The target is the transcription regulator PadR N-terminal domain-containing protein.

Target sequence: MNGKISSDLLRGHTDTIVLKILMDGDSYGYEIYKKIIEKSEGVYELKEATLYSSFRRLEKDGNIISYWGDETLGGRRKYYKITPLGEDVYNLNKHDWEFAKKIIDKLL

Starting binder sequence: GLSPEEREKEIEKLFDELRDIAMGEVSEAISESPEGDKLSDEEEEKILAKLFKIIKKYAEKLEFSPEEIQELRFMAMDQVEELQ

A model of the two together, with the target as the first chain:
Amino acid sequence: MNGKISSDLLRGHTDTIVLKILMDGDSYGYEIYKKIIEKSEGVYELKEATLYSSFRRLEKDGNIISYWGDETLGGRRKYYKITPLGEDVYNLNKHDWEFAKKIIDKLL
Amino acid sequence: GLSPEEREKEIEKLFDELRDIAMGEVSEAISESPEGDKLSDEEEEKILAKLFKIIKKYAEKLEFSPEEIQELRFMAMDQVEELQ
């Protein structure tokens, strides 16, 4: 993968991506960050602050919850878990993306 | 290097220092904020920079790998998030 994706093109998708990862199991910030980088083959330039803003928004909206996990490096990891509401939001956002993609493909 | 016991003590010092600085800096910033209960992006960035500097100081002494350093940065972000 040799290109970069503009931040404008990526806008609004971080929450849905985080929700998708959490549908596969509870996870913590660093692990989620690594999964996004790995699955996007490094093309998705995710800033740490952008990711944590997503966690804050998703938790405030009731789409995820958090809890402290087991100790590592002498500290504890903050884990996130998707809620049933968060699953509904993911499904809606995925559907909206698929619809938008079809329409944009017709216009390009 | 450090013995296992010396290493454990230094790690405890790292997390004690991170917690103490985060608590003090977040409390100070919130007390000066018009909203009174959360940080601006600029305030959060400045606080995190201080915590990252502490992590770097200990990383050299404890010989943390780049991956361990990055995880510690995320743990510092977890602390700041919890305090606001």
């Amino acid at each position: 993968m040799n290109g970069k994706i503009s931040s404008d093109l990526l806008r609004g998708h971080t929450d849905t991506i985080v929700l998708k990862i959490l549908m596969d199991g509870d996870s913590y910030g660093y692990e989620i960050y690594k999964k996004i980088i790995e699955k996007s083959e490094g093309v998705y330039e995710l800033k740490e602050a952008t990711l944590y803003s997503s966690f804050r928004r998703l938790e405030k909206d009731g789409n995820i919850i958090s809890y402290w996990g087991d100790e590592t490096l002498g500290g504890r990891r903050k884990y996130y878990k998707i809620t049933p509401l968060g699953e509904d939001v993911y499904n809606l956002n995925k559907h909206d993306w698929e619809f938008a993609k079809k329409i944009i493909d017709k216009l390009l | 290097g450090l013995s296992p016991e010396e290493r454990e003590k230094e790690i405890e010092k790292l997390f004690d220092e991170l917690r103490d600085i985060a608590m003090g800096e977040v409390s100070e910033a919130i007390s000066e904020s018009p909203e009174g209960d959360k940080l601006s992006d600029e305030e959060e960035e400045k606080i995190l920079a201080k915590l990252f500097k502490i992590i770097k100081k200990y990383a050299e002494k404890l010989e943390f790998s780049p991956e361990e350093i990055q995880e510690l940065r995320f743990m510092a972000m977890d602390q700041v998030e919890e305090l606001q």

All structures and outcomes here are computed, so each verdict rests on a prediction rather than a laboratory measurement.

## Mutant 1: Phe15 and Phe74

Problem: What happens when the binder's Phe15 goes to Ala in helix 1 and Phe74 to His in helix 3?

Solution: Predicted affinity is far lower. Phe15 lay against the target's Leu73–Gly75 loop, and Phe74 among target Gly29, Tyr30, Tyr33, Glu48 and Tyr52. Losing hydrophobic surface may be the cause, but the mutant cannot be placed reliably.

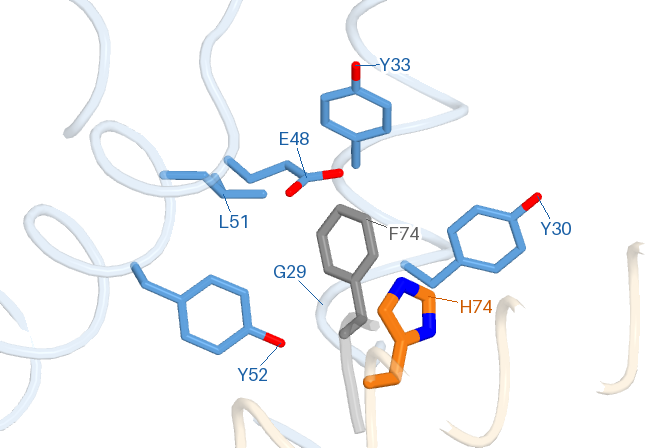
Phe74 to His on the earlier pose, near target Tyr30, Tyr33 and Tyr52, with the old side chain gray, the new orange and target residues blue. The close-ups each come from a single predicted structure, whose polar contacts are dashed; the description keeps to bonds found in a majority of the models.

## Mutant 2: Phe15 and Asp78

Problem: How does the binder fare with Phe15 to His and, in helix 3, Asp78 to Ile?

Solution: It underperforms badly in silico, with no dependable binding arrangement. Asp78 hydrogen-bonded to target Tyr52 and the backbone of target Lys78, which an isoleucine side chain cannot do.

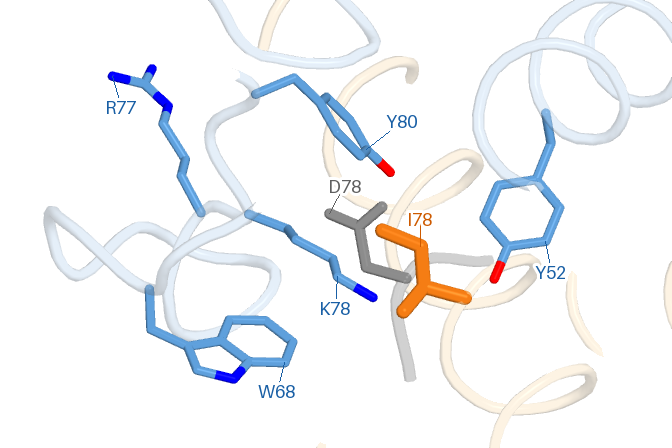
Asp78 to Ile, near target Tyr52, Trp68 and Lys78.

## Mutant 3: Phe15

Problem: What does the binder substitution Phe15 to His do alone?

Solution: It is predicted to weaken binding. Phenylalanine covered target Leu73, Gly74 and Gly75, while the smaller, more polar histidine reaches only Gly74. In this setting, it seems to cover the loop less well.

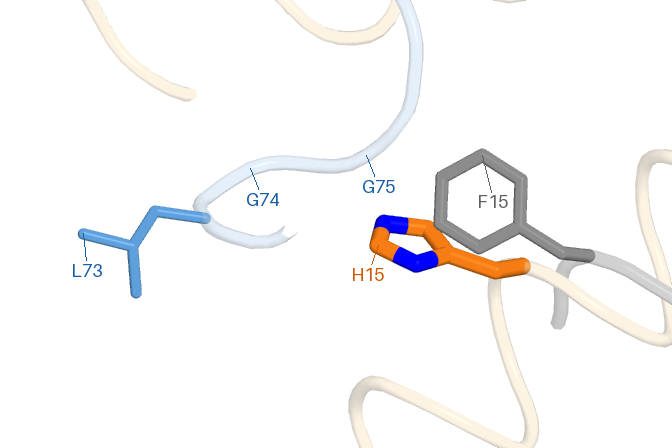
Phe15 to His, beside target Leu73, Gly74 and Gly75.

## Mutant 4: Glu44 and Glu82

Problem: What follows from Glu44 to Tyr in binder helix 2 and Glu82 to Lys in helix 3?

Solution: Predicted affinity is lower. The glutamates formed salt bridges with target Arg56 and Lys78, respectively. Now the binder shifts, with Tyr44 against target Tyr52 and Arg56, and Lys82 against target Trp68. This basic patch probably prefers acidic partners.

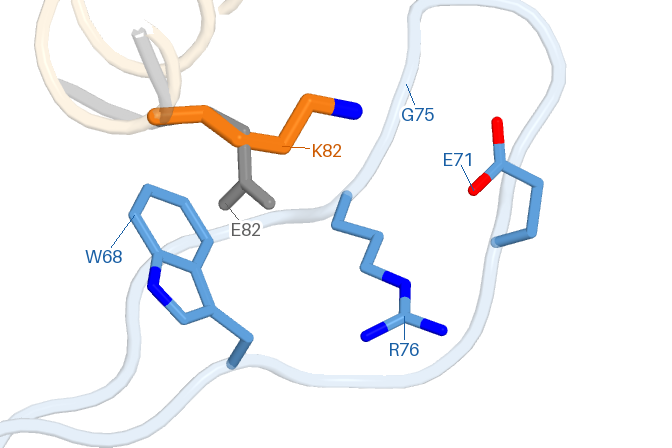
Glu82 to Lys, near target Trp68 and Arg76, with the old binder laid onto the new pose.

## Mutant 5: Gln70 and Met77

Problem: What about Gln70 to Trp and Met77 to Ile, both in binder helix 3?

Solution: The pair is predicted to weaken binding sharply. Gln70 touched target Tyr30, and Trp70 also reaches target Gly29, Tyr33, Glu48 and Leu51. Ile77 keeps methionine's contacts with target Glu48 and Tyr52 and adds Ala49. However, the binder moves, and its Phe15, Glu71 and Phe74 lose some packing, perhaps displaced by the added bulk.

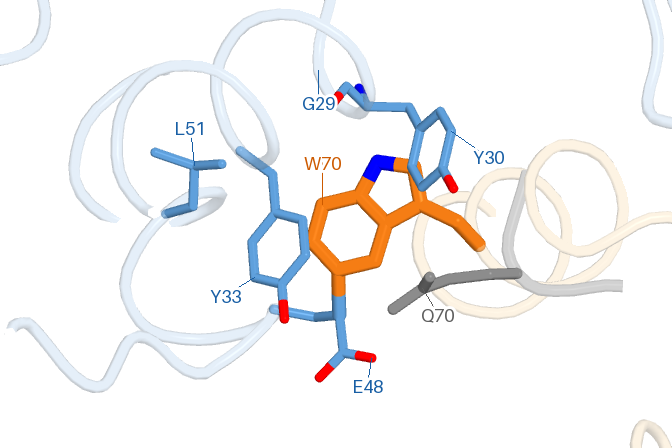
Gln70 to Trp, near target Tyr30, Tyr33 and Glu48.

## Mutant 6: Glu71

Problem: How does Glu71 to Trp in binder helix 3 compare?

Solution: It outperforms the start in silico and becomes the working design. Glutamate touched target Tyr30 and formed a salt bridge with target Arg77. Tryptophan rests against both, and its broad ring plausibly suits their flat side chains. Nearby, binder Gln70 gains contact with target Tyr33, and binder Phe74 with target Leu51.

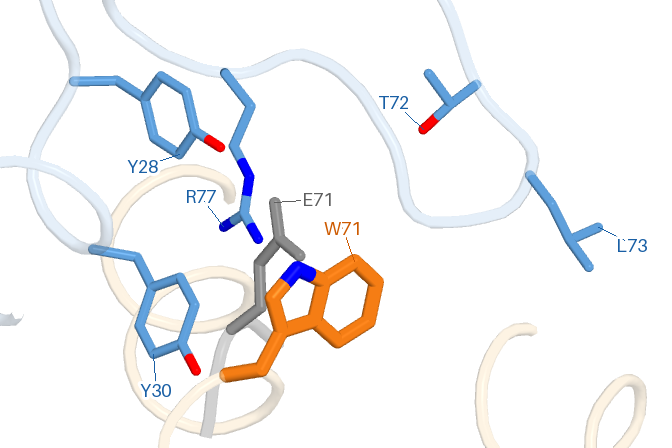
Glu71 to Trp, beside target Tyr30 and Arg77.

## Mutant 7: Phe74 and Met77

Problem: What if the binder takes Phe74 to Arg and Met77 to Arg?

Solution: Predicted affinity is much lower, and no trustworthy complex emerges. Both original residues lay against target Glu48 and Tyr52. Despite that nearby acid, burying positive charges in this largely aromatic patch is probably costly.

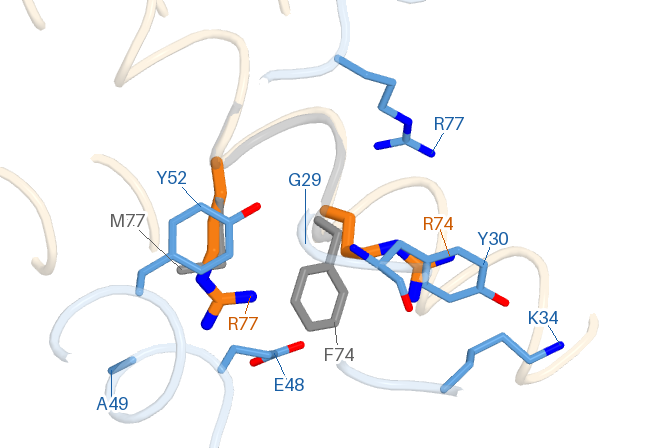
Phe74 to Arg and Met77 to Arg on the earlier pose, near target Tyr30, Glu48 and Tyr52.

## Mutant 8: Phe74 and Glu82

Problem: How do Phe74 to Asn and Glu82 to Gln affect the binder?

Solution: It is predicted to bind far more weakly, and its placement is uncertain. Asparagine is unlikely to fill phenylalanine's space among the target's tyrosines, and neutral glutamine cannot keep the salt bridge that Glu82 makes with target Arg76 in the working design.

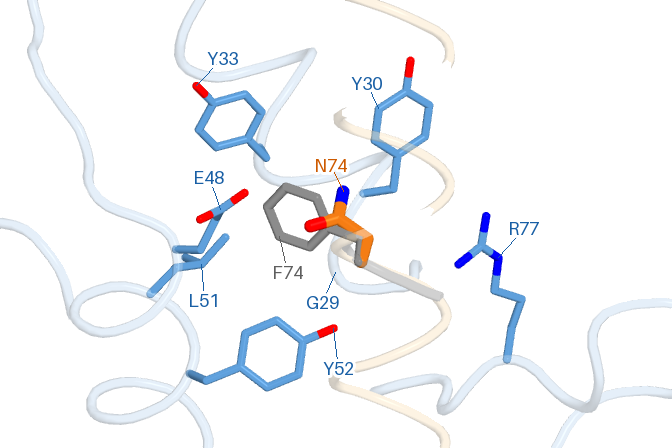
Phe74 to Asn on the earlier pose, near target Tyr30, Tyr33 and Tyr52.

## Mutant 9: Phe15 and Gln79

Problem: What comes of pairing Phe15 to His with Gln79 to Arg in binder helix 3?

Solution: Predicted affinity is higher, and both substitutions join the working design. Arg79 keeps glutamine's hydrogen bond to the target's Gly74 backbone, adds one to its Arg76 backbone and touches its Gly75. A long hydrogen-bond donor plausibly suits this exposed loop. His15, unlike in mutant 3, retains contact with both target Leu73 and Gly74. Neither substitution is tested alone in this background.

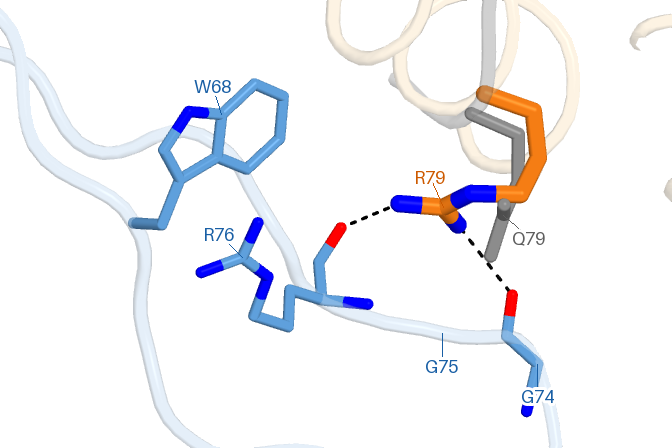
Gln79 to Arg, beside target Gly74, Gly75 and Arg76.

## Mutant 10: Arg19 and Arg79

Problem: Where do Arg19 to Asn, in helix 1, and Arg79 to Ser leave the binder?

Solution: It underperforms heavily in silico and cannot be docked with confidence. Arg19 only grazed target Leu73, while Arg79 bonded to that loop's backbone. Serine may be too short to do the same, though either substitution could contribute.

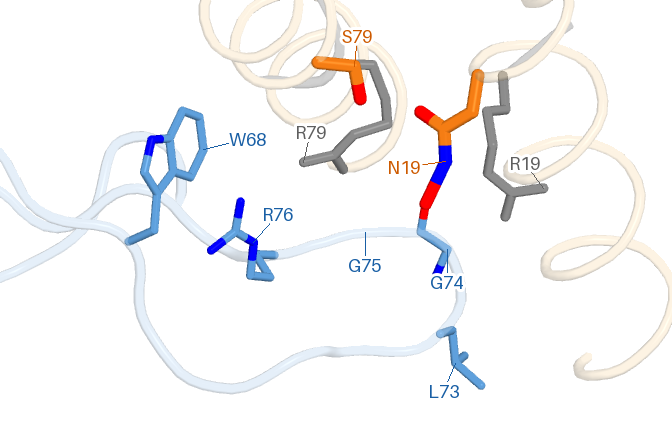
Arg79 to Ser and Arg19 to Asn, near target Leu73, Gly74 and Arg76.

## Mutant 11: His15 and Phe74

Problem: What is the effect of His15 to Glu with Phe74 to Tyr in the binder?

Solution: Predicted affinity is far lower, with no reliable structure to inspect. Glutamate may sit poorly where histidine met target Leu73 and Gly74, and tyrosine's hydroxyl may not fit phenylalanine's pocket by target Gly29 and Leu51.

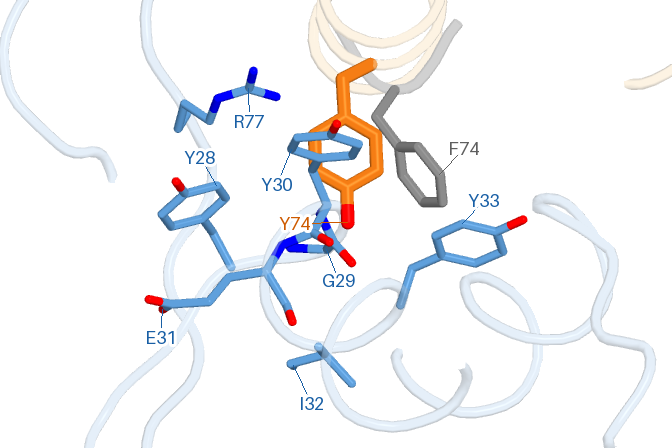
Phe74 to Tyr on the earlier pose, near target Gly29, Tyr30 and Tyr33.

## Mutant 12: Asp78 and Arg79

Problem: How does the binder respond to Asp78 to Glu and Arg79 to Glu?

Solution: It is predicted to bind much more weakly, in no clear orientation. Both original residues hydrogen-bonded to the target's backbone. Extra length may spoil that geometry at position 78, while Glu79 cannot donate hydrogen bonds as arginine does.

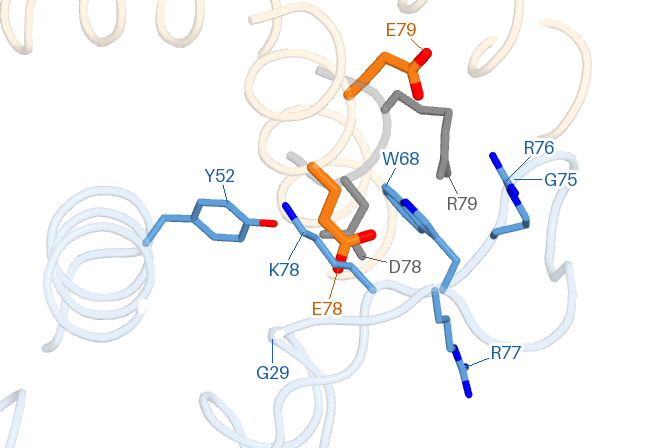
Asp78 to Glu and Arg79 to Glu, near target Tyr52, Arg76 and Lys78.

## Mutant 13: Ile11 and Arg73

Problem: What do Ile11 to Phe in binder helix 1 and Arg73 to His in helix 3 bring?

Solution: They are predicted to weaken binding greatly. Arg73's salt bridge with target Glu48 dwindles to a glancing contact, and binder Phe74 loses its packing against target Tyr52. Ile11 only brushed target Leu73, and Phe11 makes no lasting contact, so any effect there is probably indirect.

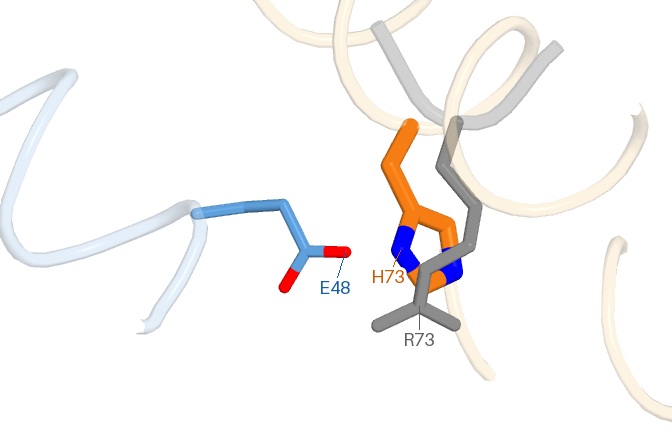
Arg73 to His, beside target Glu48.

## Mutant 14: Glu44 and Asp78

Problem: What happens with Glu44 to Pro and Asp78 to Leu in the binder?

Solution: Predicted affinity is much lower, and the binding mode is unresolved. Proline cannot form Glu44's salt bridge with target Arg56 and may distort helix 2. Leucine cannot replace Asp78's hydrogen bonds to target Tyr52 and Lys78.

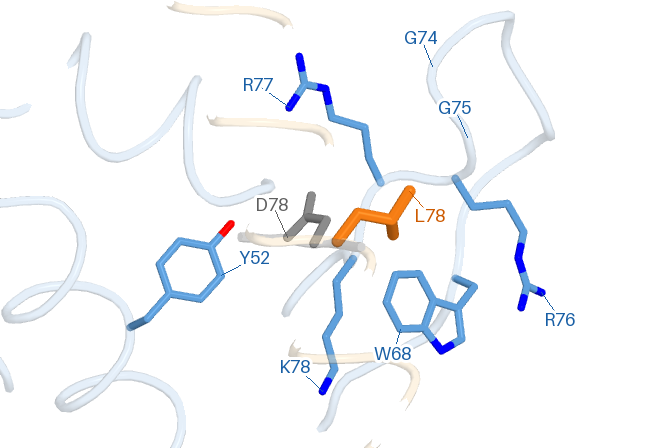
Asp78 to Leu on the earlier pose, near target Tyr52, Trp68 and Lys78.

## Mutant 15: Glu67 and Trp71

Problem: How do Glu67 to Asp and Trp71 to Glu, both in binder helix 3, play out?

Solution: The mutant is predicted to bind more tightly and becomes the working design. Position 67's hydrogen bond to target Tyr30 now involves backbone. Glu71 still touches that tyrosine and regains its salt bridge with target Arg77. Since tryptophan did better in mutant 6, either the preference at 71 depends on its surroundings or Asp67 outweighs the reversal.

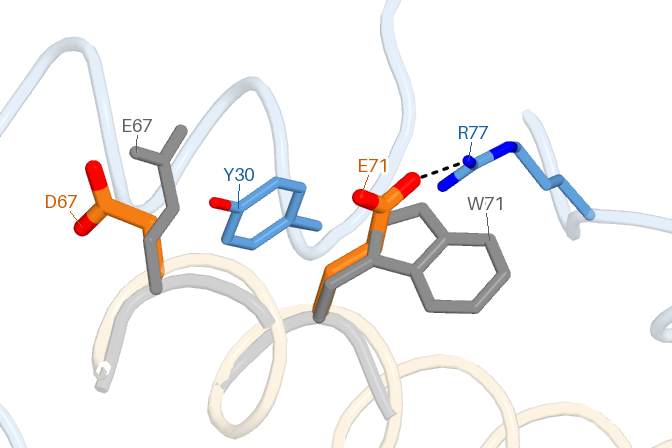
Trp71 to Glu and Glu67 to Asp, beside target Tyr30 and Arg77.

## Mutant 16: Gln70 and Met77

Problem: What if the binder combines Gln70 to Arg with Met77 to Ile?

Solution: Predicted affinity is about the same, so neither is kept. Arg70 trades glutamine's hydrogen bond to target Glu48 for a salt bridge and also bonds to target Tyr33, without evident benefit. Ile77 preserves methionine's contacts, hinting that tryptophan was the trouble in mutant 5.

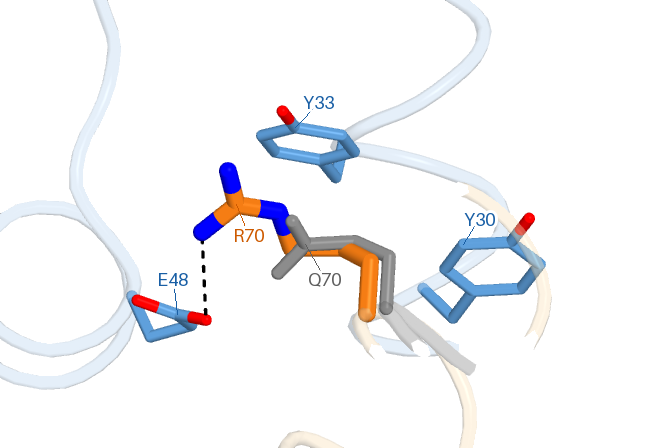
Gln70 to Arg, near target Tyr30, Tyr33 and Glu48.

## Mutant 17: Ile21

Problem: What does Ile21 to Val do in binder helix 1?

Solution: Predicted binding is essentially unchanged, and the working design keeps Ile21. Neither side chain consistently touches the target, which probably explains the tolerance.

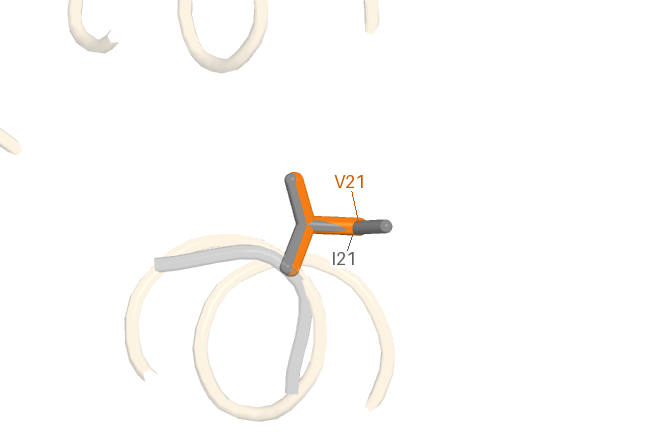
Ile21 to Val, with no target residue close enough to draw.

## Mutant 18: Glu12 and Met75

Problem: How do Glu12 to Gln in binder helix 1 and Met75 to Trp in helix 3 fare?

Solution: The mutant underperforms in silico. Gln12 loosens glutamate's contact with target Leu73. Where Met75 touched target Gly74, Trp75 meets target Gly75 and bonds to the target's Thr72 backbone. Binder His15 and Arg79 both lose their hold on target Gly74, suggesting that the larger ring disturbs its neighbors.

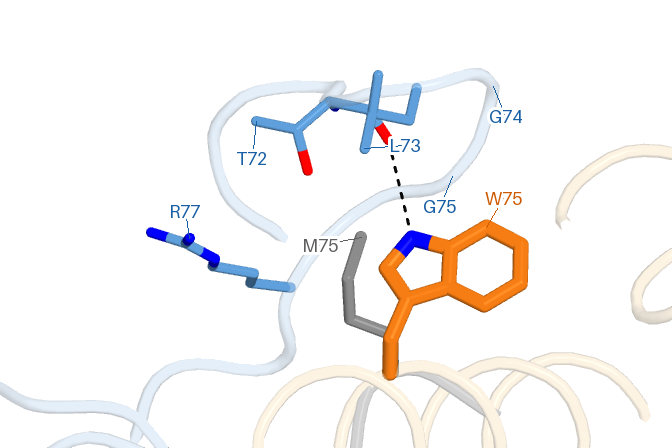
Met75 to Trp, near target Thr72, Gly74 and Gly75.

## The resulting design

The best design is mutant 15, with far higher predicted affinity than the start. It carries Phe15 to His, Glu67 to Asp and Gln79 to Arg, with position 71 back at glutamate.

Final sequence: GLSPEEREKEIEKLHDELRDIAMGEVSEAISESPEGDKLSDEEEEKILAKLFKIIKKYAEKLEFSPDEIQELRFMAMDRVEELQ

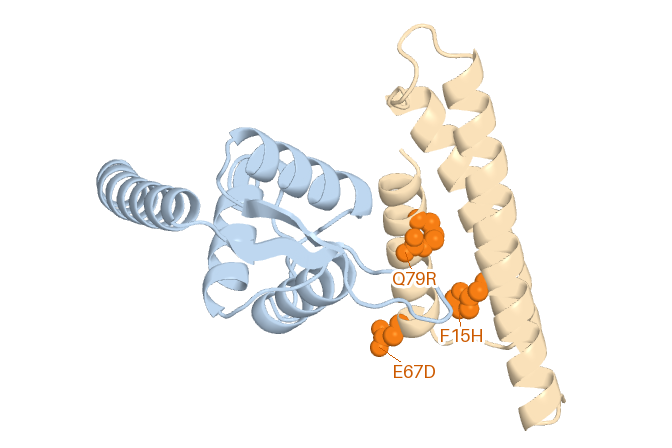
The final complex, with the target pale blue, the binder pale orange and side chains that differ from the start as orange spheres.

## What this target wants

The predictions favor an interface carried by binder helix 3, with Phe74 among target Tyr30, Tyr33 and Tyr52, and a hydrophobic neighbor at 77. They also favor hydrogen bonds to the target's backbone, from a short Asp78 and a long Arg79. Binder His15 and Met75 cover the target's glycine-rich loop, although histidine is favored only alongside other substitutions.

Around this center, the preferred design matches charges: binder Arg73 with target Glu48, and binder Glu44, Glu71, Glu81 and Glu82 with the target's Arg56, Arg76, Arg77 and Lys78. Binder Asp67 bonds to target Tyr30, and position 71 accepts Glu or Trp depending on context.

The predictions argue against replacing binder Phe74 or Asp78, giving up the salt bridges at 44, 73 and 82, or placing tryptophan at 70 or 75. These cautions all come from paired substitutions, so each position's share remains an inference.